The target was a thioredoxin family protein from Chloroflexota, and the binder was a nanobody.

Target sequence: MHLPPPLFDPEREPVADVRAAFERAILDQKNVLIELGGDWCIWCHRLERFIRSHPELLYLRSFGFVHVKVHVEQDETDNDFIQRLPGFDGIPHFFVYQATGELLHSQDTELLEEGESYNYEKVWTFLATWGHATTGLH

Starting nanobody, numbered sequentially rather than by an antibody scheme: QVQLQESGGGLVQPGGSLRLSCAASGSTISDFFFGWYRQAPGKQRELVAAINSGGSTNLADSVKGRFTISRDNAKNTVYLQMNSLKPEDTAVYYCTARPLFSPVPYWGQGTQVTVSS

The site centred on a target helix carrying hydrophobic V18, F22, I26 and L27 alongside charged R19 and E23. Around it lay a mostly hydrophobic patch formed by I34, F81, R84, L85 and Y97, the loop from A99 to E102, and the C-terminal tail. All structures and binding effects described here came from computation, not experiment.

## Step 1: I29L and P105S

Together, I29L in CDR1 and P105S in CDR3 weakened the modelled interaction, so the starting nanobody remained the baseline. Neither original residue touched the target consistently, and the variant could not be placed reliably. The contacts did not explain the loss or single out either replacement.

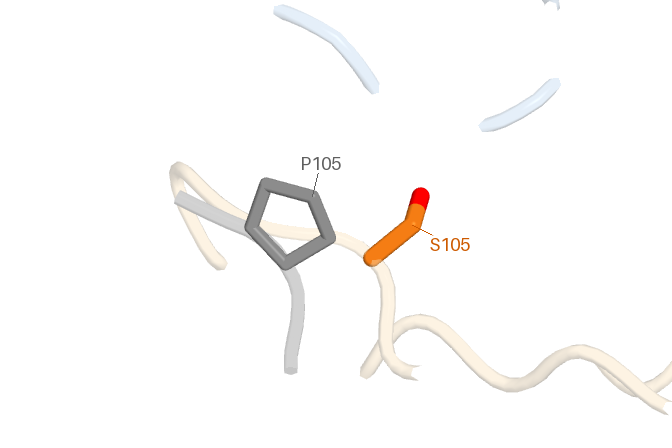
P105S is shown with the old side chain gray and the new one orange; target residues, blue in other close-ups, are too distant to be drawn. These views use one predicted model apiece and draw its polar contacts as dashes; the text follows the consensus of the predictions, so the two can differ.

## Step 2: F33D

The CDR1 replacement F33D was predicted to diminish binding and was dropped. The phenylalanine had rested against target F22, T100 and G101, linking the helix and the loop. The variant had no dependable binding geometry, probably because a short, charged aspartate could not replace that nonpolar surface.

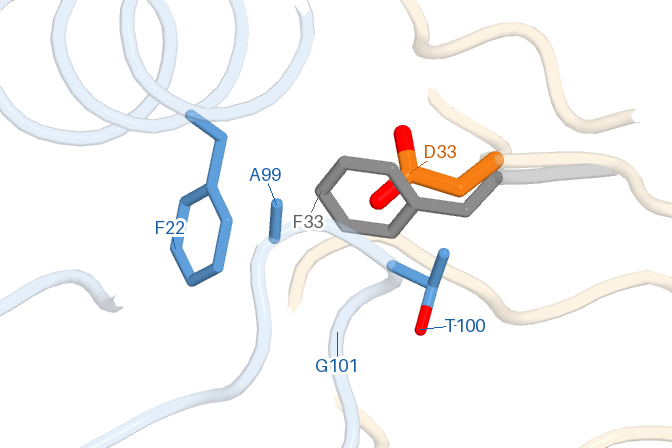
F33D is laid onto the earlier design's pose beside target F22, A99, T100 and G101.

## Step 3: N52T

With N52T in CDR2, the modelled interaction got stronger, and the variant became the baseline. Asparagine had hydrogen-bonded to the backbone of target F22 and leaned on E23. Threonine instead hydrogen-bonded to E23 and lay against both E23 and I26, while the backbones of binder G54 and S56 also gained bonds to E23. Its hydroxyl and methyl groups seemed well matched to neighbouring acidic and hydrophobic side chains.

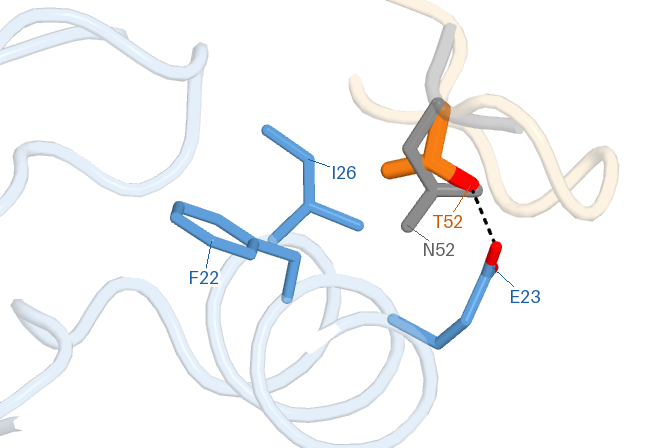
N52T is shown with target F22, E23 and I26.

## Step 4: D31E

D31E in CDR1 underperformed the baseline in silico and was not kept. Aspartate had formed salt bridges with target R19 and R84, whereas glutamate only grazed R19. The charge was unchanged, so the extra methylene probably carried the carboxylate out of position.

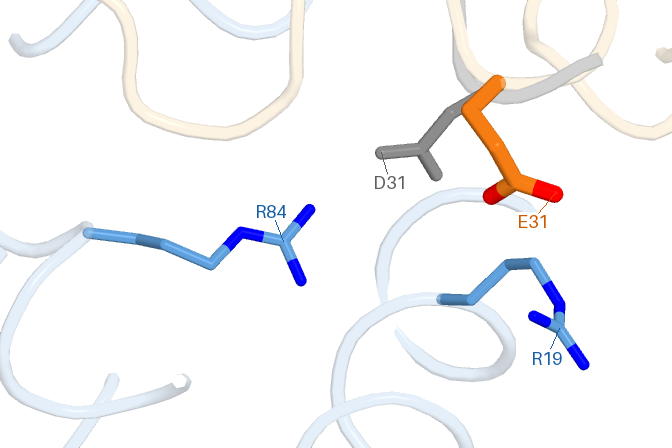
D31E is shown with target R19 and R84.

## Step 5: G54S

G54S in CDR2 was expected to give a much weaker binder, and glycine stayed. Its backbone had hydrogen-bonded to target E23, but the serine variant found no convincing placement. A side chain here may have crowded the helix or disfavoured a turn that glycine adopts easily.

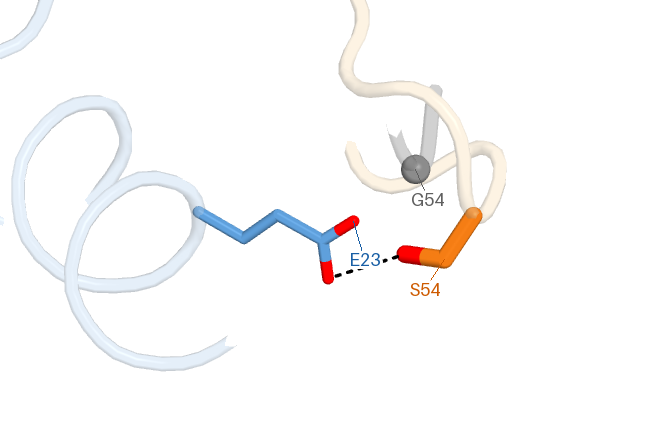
G54S appears beside target E23.

## Step 6: S56G

S56G, also in CDR2, was predicted to boost binding and was carried forward. Serine had touched target E23 and L27, hydrogen-bonding to E23 through both side chain and backbone. Glycine kept only the backbone bond. Losing contacts did not explain the gain, although a more flexible backbone may have let the loop settle with less strain.

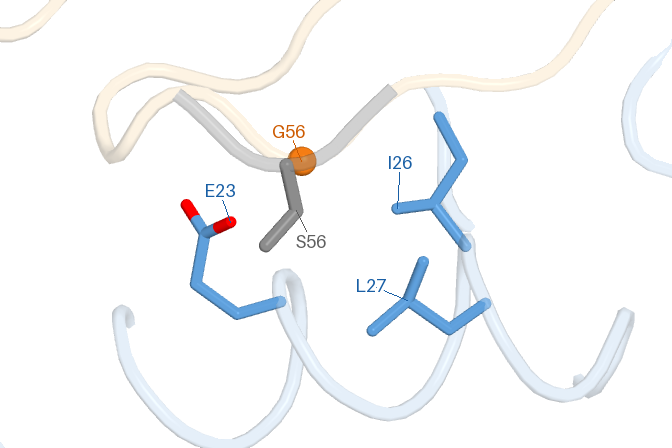
S56G is shown with target E23, I26 and L27.

## Step 7: S102M

After S102M in CDR3, the modelled interaction got weaker, and the baseline stood. Both residues merely brushed target G101. Elsewhere, binder L100 gained contact with target V18, but binder G56 lost its bond to target E23 and binder N58 its packing against target I26. Methionine may have shifted the nanobody at the expense of CDR2.

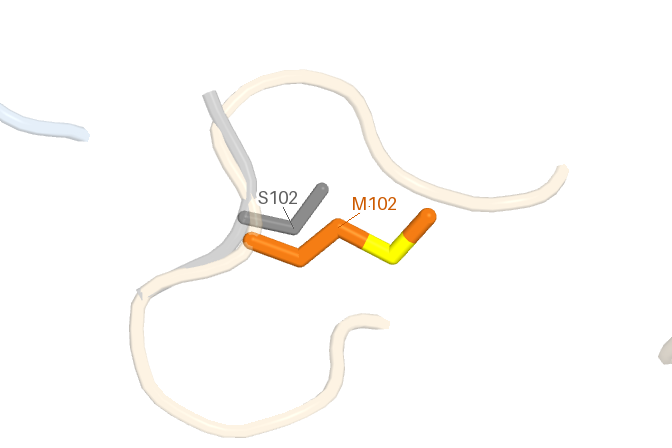
S102M is shown with no target residue near enough to draw.

## Step 8: G56E and T57I

The CDR2 pair G56E and T57I underperformed by a wide margin in silico and was discarded. Binder G56 had bonded through its backbone to target E23, and binder T57 had lightly touched target I26. The variant's position was uncertain. Repulsion between the new glutamate and E23 was a plausible cause, but the effects of the two replacements could not be separated.

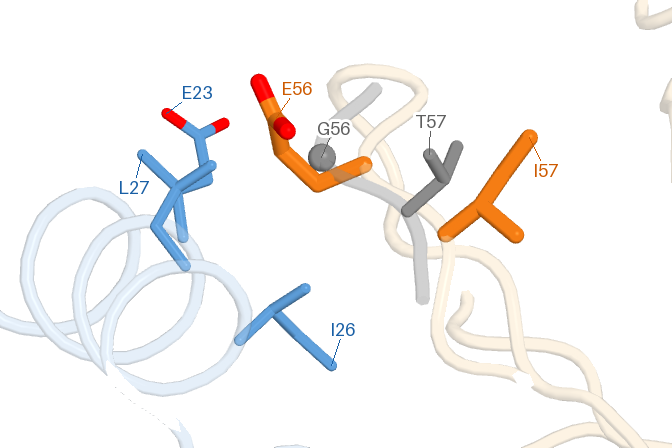
G56E and T57I appear with target E23, I26 and L27.

## Step 9: N58G

N58G in CDR2 outperformed the baseline in silico and was adopted. Asparagine had hydrogen-bonded to the backbone of target I26 and pressed against I26 and L137, while glycine only skimmed those residues and H138. However, binder L59 now made a backbone-to-backbone hydrogen bond with target H138, and binder D61 bonded to that histidine too. Removing the side chain apparently let the target's tail lie along the nanobody.

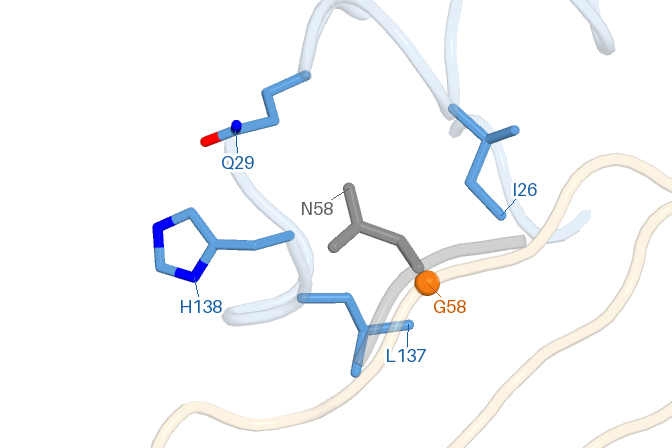
N58G is shown with target I26, Q29, L137 and H138.

## Step 10: F33K

F33K in CDR1 was predicted to diminish binding sharply, so phenylalanine was retained. Its ring had covered target F22, T100 and G101, and with lysine no trustworthy complex emerged. Both charges had now fared poorly here, suggesting a need for nonpolar packing.

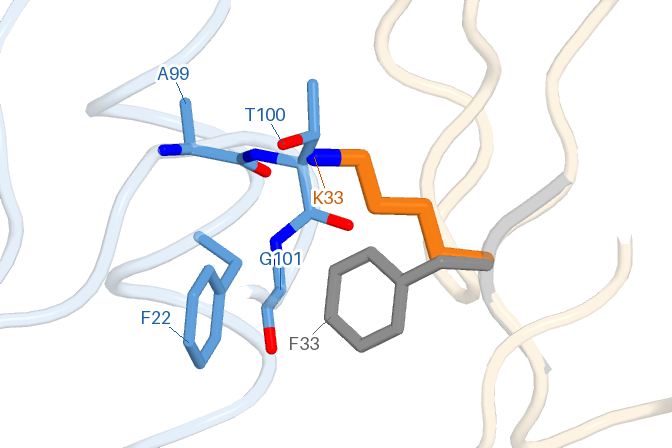
F33K is laid onto the earlier design's pose near target F22, A99, T100 and G101.

## Step 11: G58M

The CDR2 variant G58M was expected to be a weaker binder and was set aside. Where glycine had made only glancing contacts, methionine settled against target I26 and T100, but binder D61 lost its hydrogen bond to target H138. As with asparagine, a side chain here seemed to cost more at the tail than it gained locally.

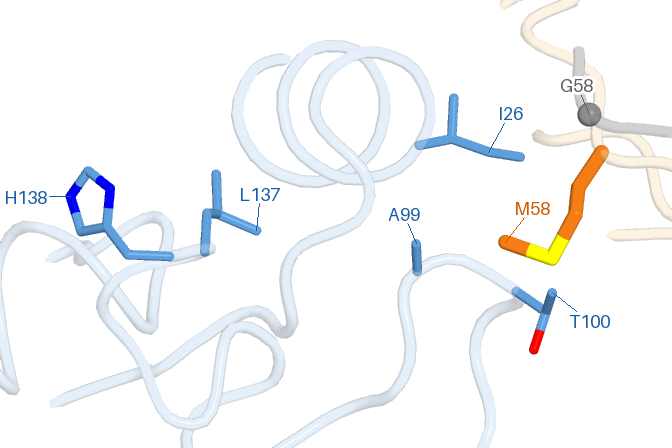
G58M is shown with target I26, A99, T100, L137 and H138.

## Step 12: R98T

R98T in CDR3 made the modelled interaction far weaker and was not kept. Arginine had lain along target G101 and E102, and the threonine variant could not be positioned with confidence. Threonine probably lacked the reach for this loop. Losing a positive charge near E102 may also have mattered, though no salt bridge had been modelled.

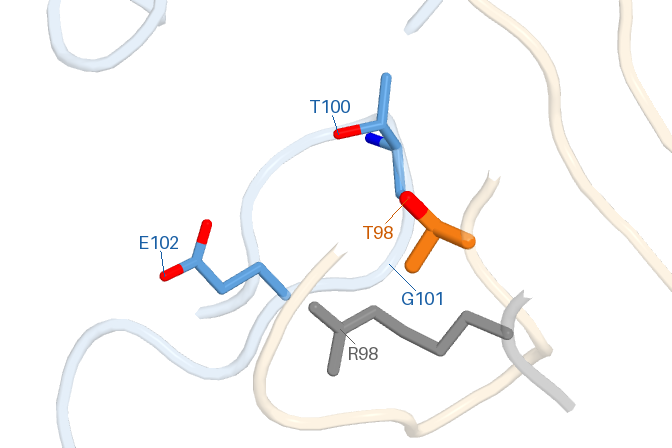
R98T appears with target T100, G101 and E102.

## Step 13: F34L and T57M

Combining F34L in CDR1 with T57M in CDR2 was predicted to boost binding, and both entered the baseline. Position 34 had no consistent target contact before or after. At position 57, faint contacts with target I26 and H138 became faint contacts with I26 and L27.

The larger changes lay elsewhere. Binder T52 gained packing against target F22, and binder S53 hydrogen-bonded to target R19 through backbone and side chain. Meanwhile, binder D31 lost its salt bridge to target R84, and binder T52 and G54 lost their bonds to target E23. The benefit may have come from reseating the loops, but neither replacement could be credited alone.

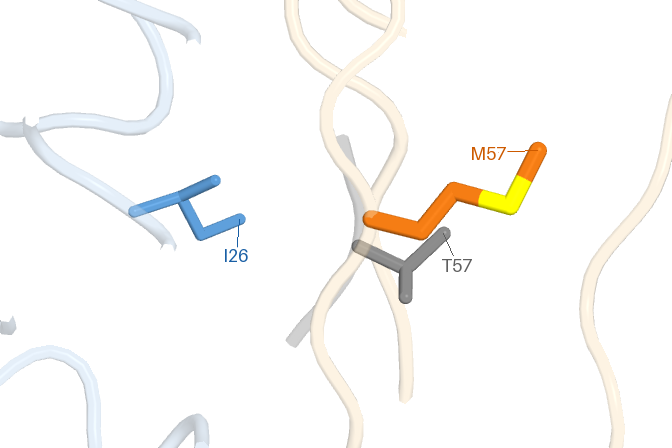
T57M is shown beside target I26.

## Step 14: R98Y

With R98Y in CDR3, the nanobody was expected to be a far weaker binder, and arginine stayed. The baseline's contacts with target G101 and E102 gave way to an unresolved binding mode. Since tyrosine and threonine both did badly, arginine's combination of length, flexibility and charge seemed more important than bulk.

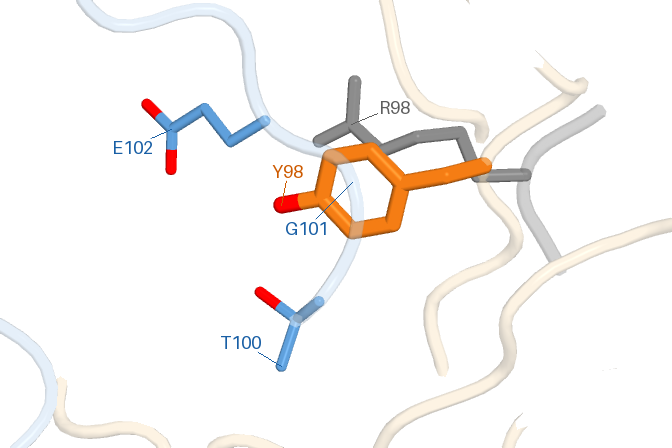
R98Y is shown with target T100, G101 and E102.

## Step 15: F33L

F33L in CDR1 greatly weakened the modelled interaction and was rejected. Leucine kept the contact with target T100 but not those with F22 and G101. Binder T52 moved its packing from target F22 to E23, and binder S53 lost its bonds to target R19. A new hydrogen bond from binder R98 to the backbone of target T100 did not compensate. Hydrophobicity alone thus appeared insufficient without the broad, flat ring.

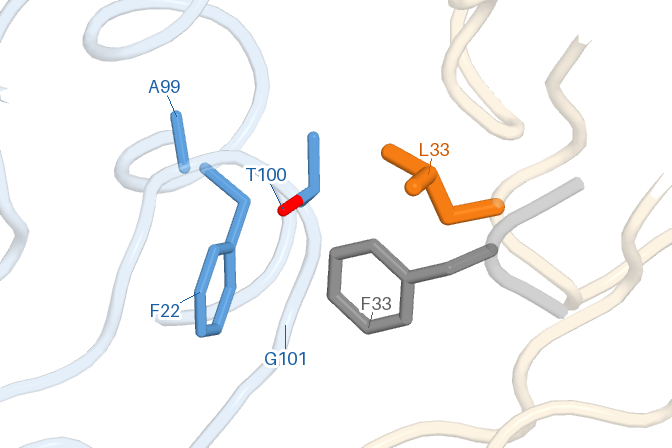
F33L appears with target F22, A99, T100 and G101.

## Step 16: F101Y

The CDR3 replacement F101Y underperformed severely in silico, leaving the baseline unchanged. Phenylalanine had nestled among target V18, I34, F81, R84, L85 and Y97, whereas the tyrosine variant had no reliable fit. This largely nonpolar pocket probably lacked either room or a hydrogen-bond partner for the added hydroxyl.

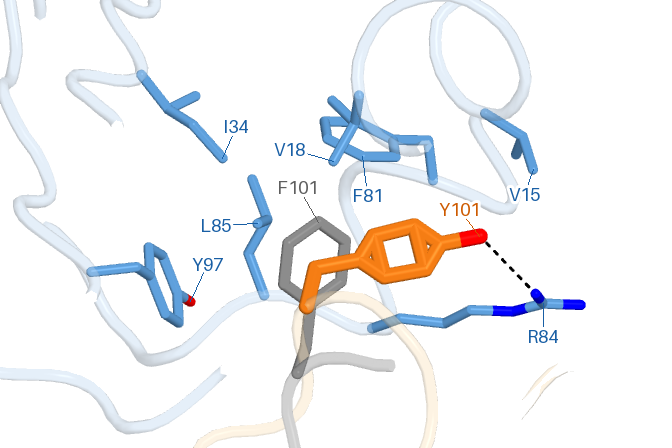
F101Y is shown with target V15, V18, I34, F81, R84, L85 and Y97.

## The final design and the target's preferences

The best design came from step 13 and carried F34L, N52T, S56G, T57M and N58G. It was predicted to bind far more strongly than the start, with a confidently modelled interface.

Final sequence: QVQLQESGGGLVQPGGSLRLSCAASGSTISDFFLGWYRQAPGKQRELVAAITSGGGMGLADSVKGRFTISRDNAKNTVYLQMNSLKPEDTAVYYCTARPLFSPVPYWGQGTQVTVSS

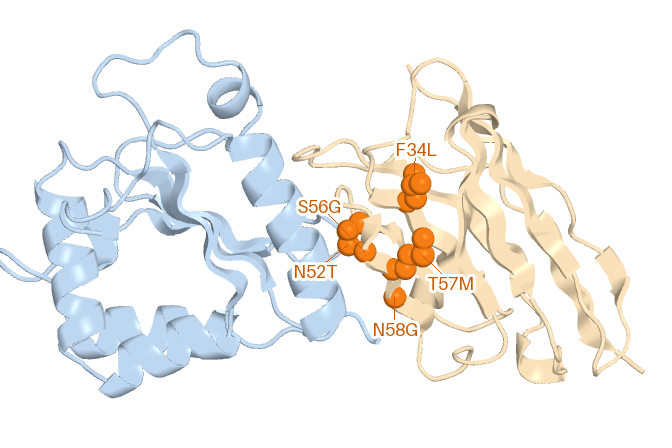
The final complex is shown with the target pale blue, the binder pale orange and the side chains that differ from the start as orange spheres.

The predictions favoured phenylalanine at two binder positions: 101, in the pocket beside target V18 and F81, and 33, between target F22 and the T100 loop. They also favoured arginine at binder position 98, along target G101 and E102. Binder L100 against target F22 and binder L47 against target L137 added hydrophobic contact, though neither was varied.

In CDR2, the predictions mostly favoured small residues: threonine at 52 against target F22 and I26, and glycine at 54, 56 and 58. The preferred arrangement let binder S53 hydrogen-bond to target R19, and binder L59 and D61 to target H138. On the binder, the predictions argued against charge or leucine at 33, a hydroxyl at 101, threonine or tyrosine at 98, a longer acid at 31, methionine at 102, and added side chains at the CDR2 glycines, even where these offered more direct contact.